# Side chains at a nanobody interface with haloacid dehalogenase

The starting design was a 123-residue nanobody that lay against a largely helical, acidic face of a Burkholderia haloacid dehalogenase, chiefly through its CDR3 loop.

Target sequence: MTNAHLLDMDAILSVPVFFDFLGDLDCDRALDSRDAEPFDAQWMASFDEVDGDPGTAVDRAAVSALREKAFKLAFGAAGNAGVAACVSDDIERIARSRLSGRTDGWPIHVLWHAYRSGRFPC

Starting nanobody: EVQLVESGGGVVQPGGSLRLSCAASGFTFSNFNLYWYRQAAGIERELIASISSSGTTYYVDSVKGRFTISRDNSENTMYLQMNSLRAEDTGLYYCTAKLASFYYRRGGPIPYWGQGTLVTVSS

Predicted structure:
């Protein structure tokens, strides 16, 4: 049974205009900002927030499908493989945070909030 | 096979110095950002220093001026020179590597972690 939080994310990501904001992005500058502090350290620390239970095989397959969808949609909007890879990694972090029950962690408050607000997290 | 192997840890008196090394293999070392993390007993591990693929360094305030991070891309090795050591520097020190965002082409750049090297600062 696919987790309801992952189904909800899939529905949101599937809205046709969800990633349109990436079309205006200066991709090289955005990627440089992702490697600058303090964002880089915060992103690295997010593995400690979502480590532990890897979930069921169904949950892992659903996370993988969300990653693939996010990559394809973000690449279509941004035209940049690095940005699309960052988006897919962020979606995985958000999905794992929801599966672990951590709805108040950094991936939700910063990453998911940024995407829902039409901003690339950096 | 990706490997990060830390060495150089040991027991040292307050005010002493140690030099940690991290030997890397299994990936294109020059394309990675590199990090030293520290984990004291009962605490989550914390970033203490980093050096980007372009050589830009970062230090947390508690080690700034005492620790120096460096990398030698020809030897696939990162270093941490630790001077003026204090008791609160005691912990397990981890080497970490993550592909710099400029080089991403597909999702899934999970950071690689070493097993750690122990530093004990005691009188």
């Amino acid at each position: 049974m696919t987790n309801a939080h992952l189904l909800d994310m899939d529905a949101i990501l599937s809205v046709p205009v969800f990633f349109d904001f990436l079309g205006d992005l200066d991709c090289d500058r955005a990627l440089d900002s992702r490697d600058a502090e303090p964002f880089d350290a915060q992103w690295m620390a997010s593995f400690d927030e979502v480590d532990g239970d890897p979930g069921t095989a169904v949950d892992r397959a659903a996370v993988s499908a969300l990653r693939e969808k996010a990559f394809k949609l973000a690449f279509g909007a941004a035209g940049n493989a690095g940005v699309a890879a960052c988006v897919s990694d962020d979606i995985e972090r958000i999905a794992r945070s929801r599966l672990s029950g951590r709805t108040d962690g950094w991936p939700i408050h910063v990453l998911w909030h940024a995407y829902r607000s039409g901003r690339f997290p950096c | 096979e990706v490997q990060l192997v830390e060495s150089g840890g040991g027991v040292v008196q307050p005010g002493g110095s140690l030099r940690l090394s991290c030997a890397a293999s299994g990936f294109t070392f020059s394309n990675f950002n590199l990090y030293w993390y520290r984990q004291a007993a009962g605490i989550e591990r914390e970033l203490i220093a980093s050096i980007s693929s372009s050589g830009t360094t970062y230090y947390v305030d508690s080690v700034k001026g005492r620790f120096t991070i460096s990398r030698d891309n020809s030897e696939n090795t990162m270093y941490l020179q630790m001077n003026s050591l204090r008791a609160e520097d005691t912990g397990l020190y981890y080497c970490t590597a993550k592909l710099a965002s400029f080089y991403y082409r597909r999702g899934g750049p999970i950071p690689y972690w070493g097993q750690g090297t122990l530093v004990t600062v005691s009188s």

Numbering runs sequentially along each chain, not by an antibody scheme. Binder N33 and S101 hydrogen-bonded to target D35, binder Y35 and K98 engaged target D40, and binder R45 formed a salt bridge with target D48. Several binder side chains gathered around target M44, while CDR3 reached across to target F71, A85 and D89.

Nothing was measured in a laboratory; every structure and every effect was computed. Each step altered the template, meaning the best design up to that point.

## CDR2 and the middle of CDR3

The first step made the substitution S52→L in CDR2, where the serine had no lasting contact with the target. Predicted affinity held steady, and the template was kept. The leucine rested against target D35, but a hydrocarbon beside a carboxylate probably offered little in this setting.

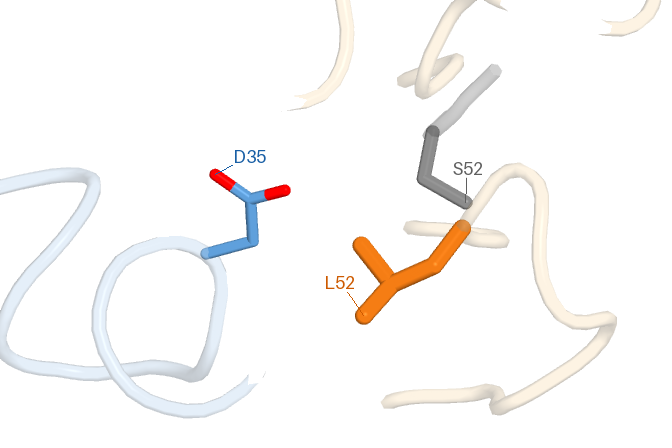
S52→L near target D35, with the old side chain gray, the new one orange and the target's residues blue. The close-ups each come from a single predicted structure, whose polar contacts are dashed; only those that persist from model to model count as bonds in the text.

Y104→R replaced a CDR3 tyrosine that lay against target G82, A85 and C86. In the modelled complex, the variant bound more favorably, and it became the template. The arginine kept the A85 contact, made a backbone-to-backbone hydrogen bond with G82 and formed a salt bridge with target D89. A long, positive side chain probably suited this acidic helix.

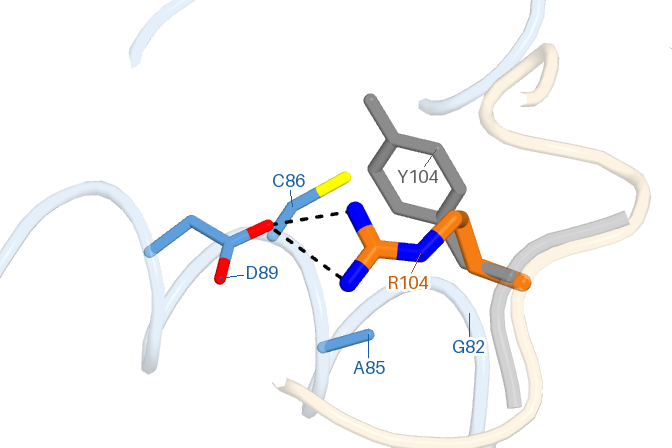
Y104→R with target G82, A85, C86 and D89.

S101→G removed the side chain of a serine that touched target L31 and hydrogen-bonded to target D35 through both backbone and hydroxyl. The variant was predicted to bind far less strongly than the template. No reliable binding arrangement emerged. Glycine lacks a beta carbon, so it may have both lost packing and loosened the loop.

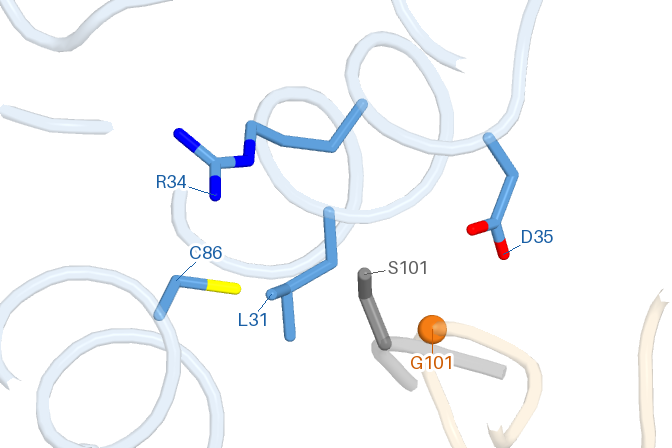
S101→G with target L31, R34, D35 and C86.

A100→H and R106→W came together in CDR3, where the alanine had grazed target D35 and the arginine target F71 and A85. With this pair, computed affinity fell. The histidine hydrogen-bonded to D35, and the tryptophan lay against target E68 and F71. These added contacts did not explain the loss, and neither substitution could be blamed alone.

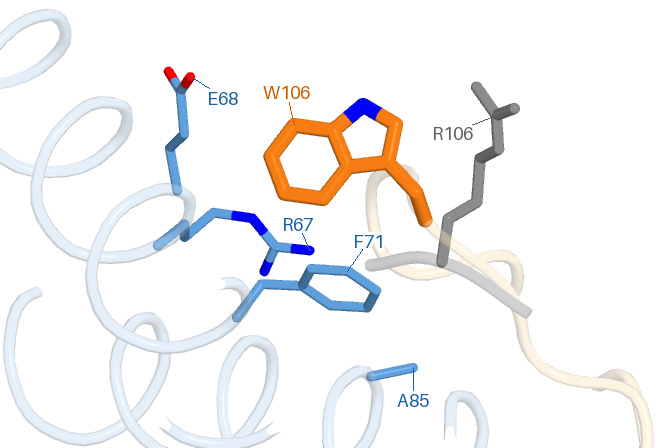
R106→W with target R67, E68, F71 and A85.

## The base of CDR3

T96→E changed a threonine that lightly touched target M44. In the calculations, the variant bound far less favorably than the template, and it could not be placed on the target with confidence. A larger, negative side chain was probably unwelcome beside a hydrophobic methionine on an already acidic surface.

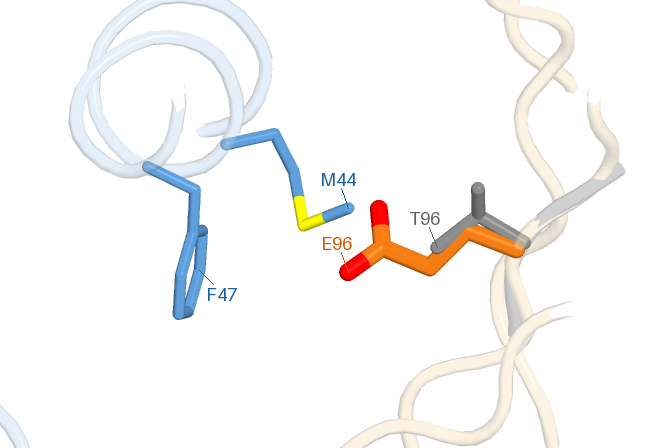
T96→E laid onto the template's pose, with target M44 and F47.

The next step combined K98→L with P109→G. The lysine had formed a salt bridge with target D40 and leaned on target W43 and M44, whereas the proline had no consistent partner. Binding was expected to be far weaker than the template's, and no dependable complex was found. Loss of the charge pair, a more flexible loop or both could have been responsible.

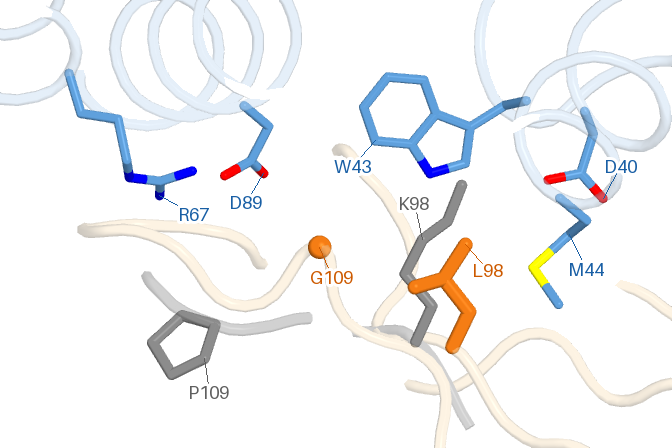
K98→L and P109→G with target D40, W43, M44, R67 and D89.

T96→Y and K98→I replaced the threonine near target M44 and the lysine paired with target D40. Predicted affinity dropped steeply, and the binder's placement was again uncertain. Both variants lacking K98 had fared badly, which suggested that its charge mattered. It was never changed alone, however, and the bulky tyrosine may have done harm of its own.

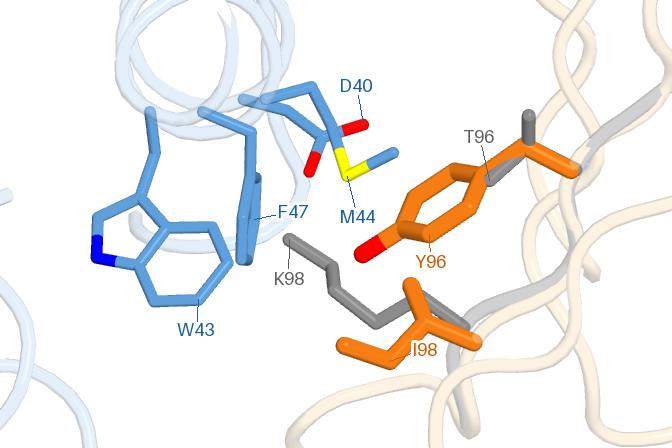
T96→Y and K98→I laid onto the template's pose, with target D40, W43, M44 and F47.

## CDR3 along the target's helices

R104→Y was paired with G108→S. The arginine had engaged target G82, A85 and D89, and the glycine had brushed target R67 and D89. The modelled complex was far less favorable than the template's. The tyrosine lay on target A85 and C86, and the serine hydrogen-bonded to D89 through backbone and side chain. These neutral bonds apparently did not replace the salt bridge, and serine may also have strained the loop.

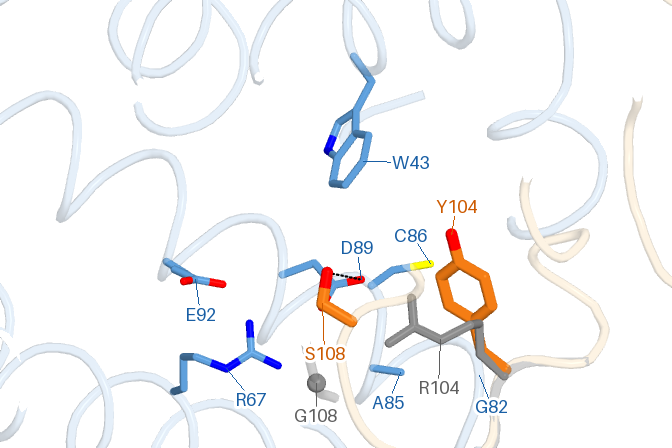
R104→Y and G108→S with target R67, G82, A85, C86 and D89.

I110→V shortened a CDR3 side chain that sat against target W43 and D89. The variant was predicted to bind more strongly and became the template. The valine contacted target F47 instead, while binder S50 lost a hydrogen bond to target E37. The smaller branched residue may have fitted better by the aromatic ring than isoleucine had beside an aspartate.

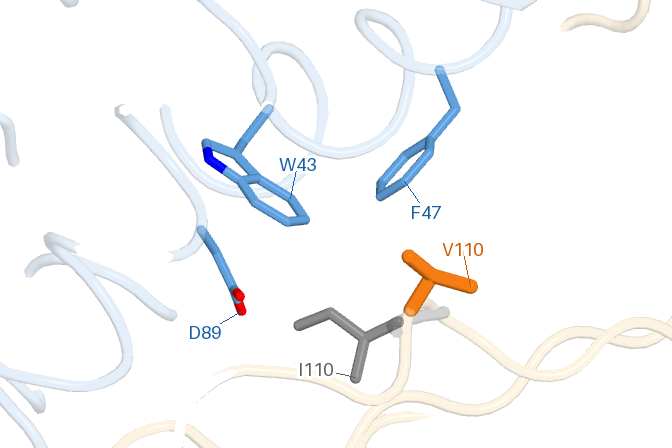
I110→V with target W43, F47 and D89.

A100→E and R104→Y then replaced the alanine that skimmed target D35 and the arginine that met target G82, A85 and D89. Computed affinity fell sharply, with no trustworthy arrangement to inspect. Adding a negative charge while removing a positive one plausibly worked against this acidic face, although the two effects could not be separated.

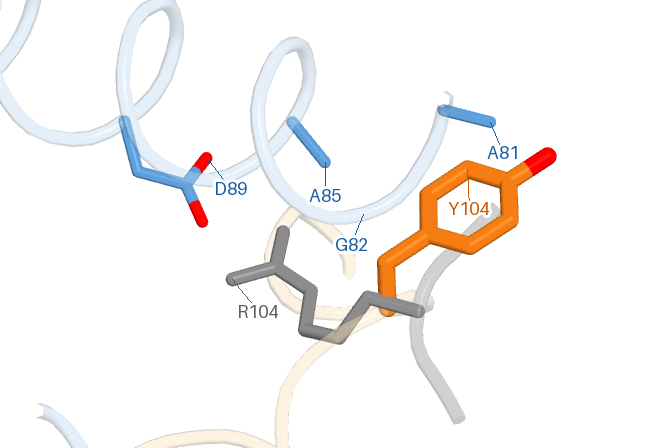
R104→Y with target A81, G82, A85 and D89.

R106→P altered an arginine in only glancing contact with target F71 and A85. As modelled, the variant bound far less favorably than the template. The proline rested on F71, but binder R104 lost its backbone hydrogen bond with target G82. Proline's ring restricts the backbone and may have distorted this stretch of the loop.

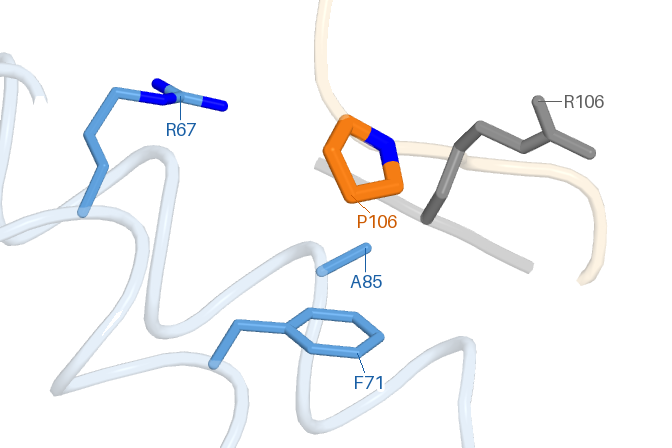
R106→P with target R67, F71 and A85.

G108→R put a long side chain on a glycine whose backbone hydrogen-bonded to target D89 in this template. The prediction was for weaker binding. The arginine formed a salt bridge with target E92, but both it and binder R104 lay near the positive target R67. Binder R106 gained contacts with target E68 and F71, while binder L47 left target A41 and R104 lost its bond to target G82. Repulsion and loop rearrangement may have outweighed the gains.

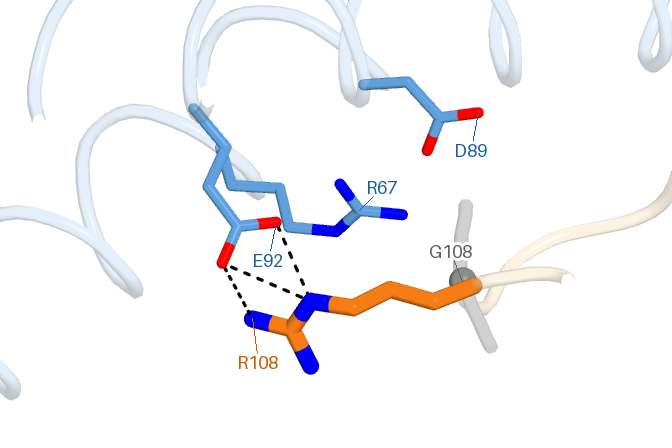
G108→R with target R67, D89 and E92.

F102→R and P111→I were introduced together. The phenylalanine had grazed target D28, L31 and D35, and the proline had covered target M44 and F47. Predicted affinity rose, and both substitutions entered the template. The isoleucine kept the proline's partners, while the arginine lightly touched target L31, D32 and D35. Binder R106 now paired with target E68 and lay on F71, although near the positive target K72, and binder R104 lost its bond to target G82. Better charge matching or a resettled loop may have helped, but neither substitution was tested alone.

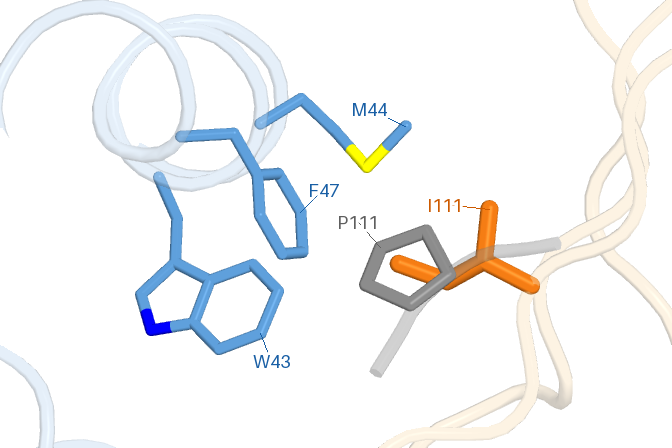
P111→I with target W43, M44 and F47.

R105→V replaced an arginine at the fringe of target A81 and A85. In the computed complex, the variant bound about as favorably as the template, which was retained. The valine only brushed target F71 and A85. In the framework, binder R45 paired with target D48 as binder E44 moved away from that like charge. Position 105 seemed to contribute little with either side chain.

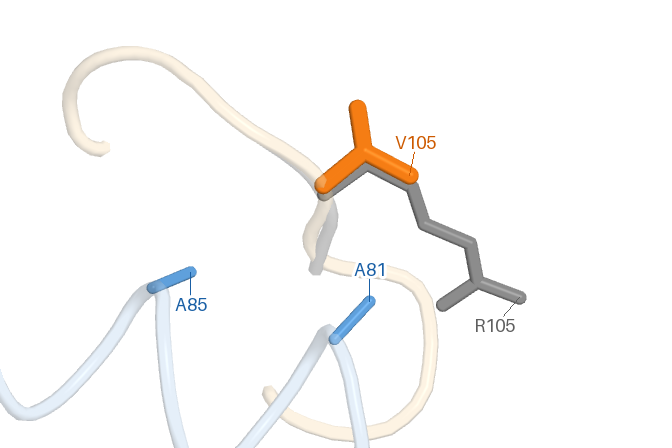
R105→V with target A81 and A85.

R104→Y was next made alone, removing an arginine that touched target A85 and paired with target D89, albeit near target R67. The variant was expected to bind less strongly than the template. The tyrosine lay against target A85 and C86, and the backbone of binder G108 gained a bond to D89, but binder R106 lost its salt bridge with target E68. Charge pairing again appeared to be worth more here than aromatic packing.

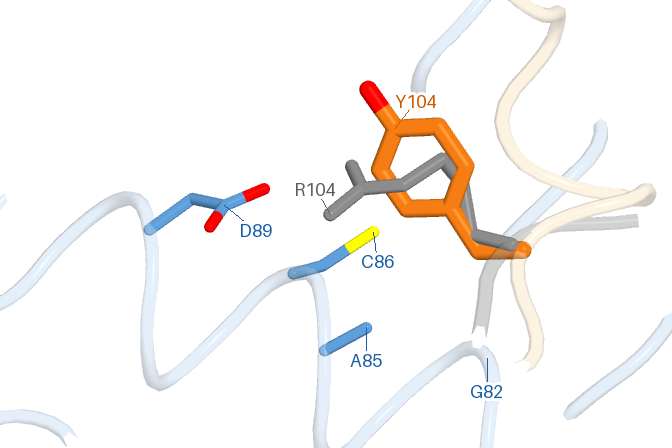
R104→Y with target G82, A85, C86 and D89.

## The patch around target D35 and E37

S52→L was applied to the current template, in which the serine still had no regular partner. This time predicted affinity rose, and the leucine was carried forward. It only grazed target D35, while binder R106 no longer sat close to target K72. The local contacts did not explain the gain, but comparison with the first step suggested that the effect depended on the rest of the binder.

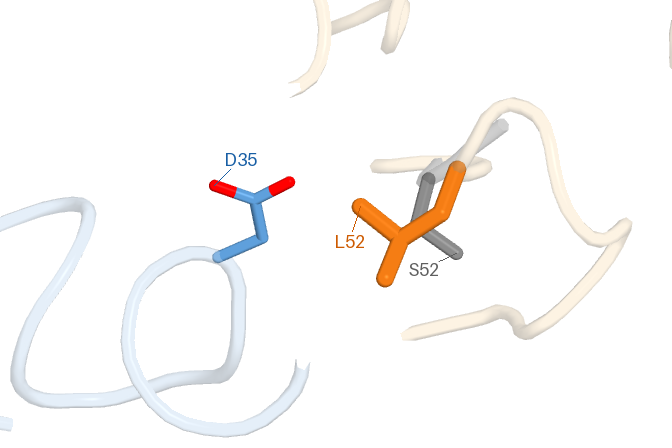
S52→L with target D35.

S101→A removed the hydroxyl from the serine that touched target L31 and hydrogen-bonded to target D35. Modelled binding was about as favorable as before, and the template stayed unchanged. Alanine preserved the L31 contact and the backbone bond to D35, though binder I111 lost touch with target F47. Set beside the glycine result, this implied that the beta carbon mattered more than the hydroxyl.

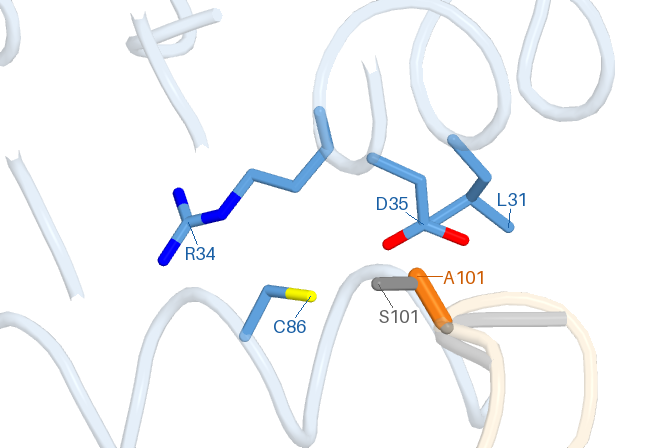
S101→A with target L31, R34, D35 and C86.

S50→N lengthened a CDR2 residue that only just reached target E37. The variant was predicted to bind about as strongly as the template and was not adopted. The asparagine hydrogen-bonded to E37, but on this target loop the bond may merely have replaced one with water.

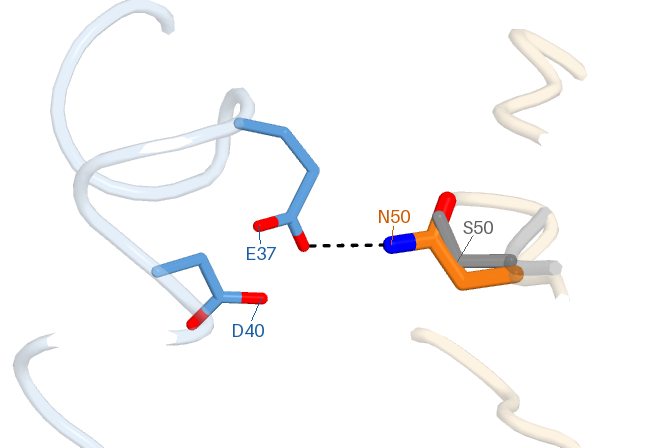
S50→N with target E37 and D40.

## The interface as a whole

The best design of the series carried S52→L, F102→R, Y104→R, I110→V and P111→I. It was predicted to bind far better than the start, through a confidently modelled interface.

Final nanobody: EVQLVESGGGVVQPGGSLRLSCAASGFTFSNFNLYWYRQAAGIERELIASILSSGTTYYVDSVKGRFTISRDNSENTMYLQMNSLRAEDTGLYYCTAKLASRYRRRGGPVIYWGQGTLVTVSS

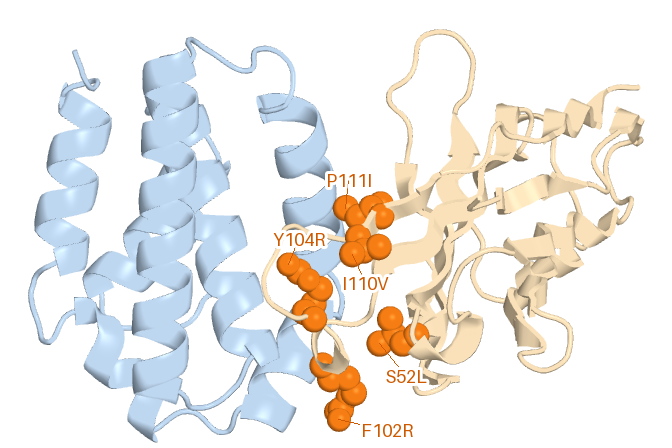
The final complex, with the target pale blue, the binder pale orange and side chains that differ from the start as orange spheres.

The predictions favored a CDR3 that set positive side chains opposite the target's carboxylates. In the final complex, binder K98, R102, R104 and R106 paired with target D40, D32, D89 and E68, respectively, with the clearest evidence for arginine at 104. Outside that loop, binder N33, Y35, R45 and Y58 engaged target D35, D40, D48 and E37, respectively.

Hydrophobic residues suited the patch at target M44 and F47, which binder I111 covered with help from W113 on M44. Valine was preferred to isoleucine at binder position 110, and leucine at 52 helped only in the later template. Position 101 called for a small residue with a beta carbon, serine or alanine, against target L31 and D35.

The predictions disfavored glycine at binder position 101, glutamate at 96, proline at 106 and arginine at 108, as well as both pairs that removed K98 and both that enlarged A100. Positive charge was therefore favored only in particular places, and an added contact was no guarantee of better predicted binding.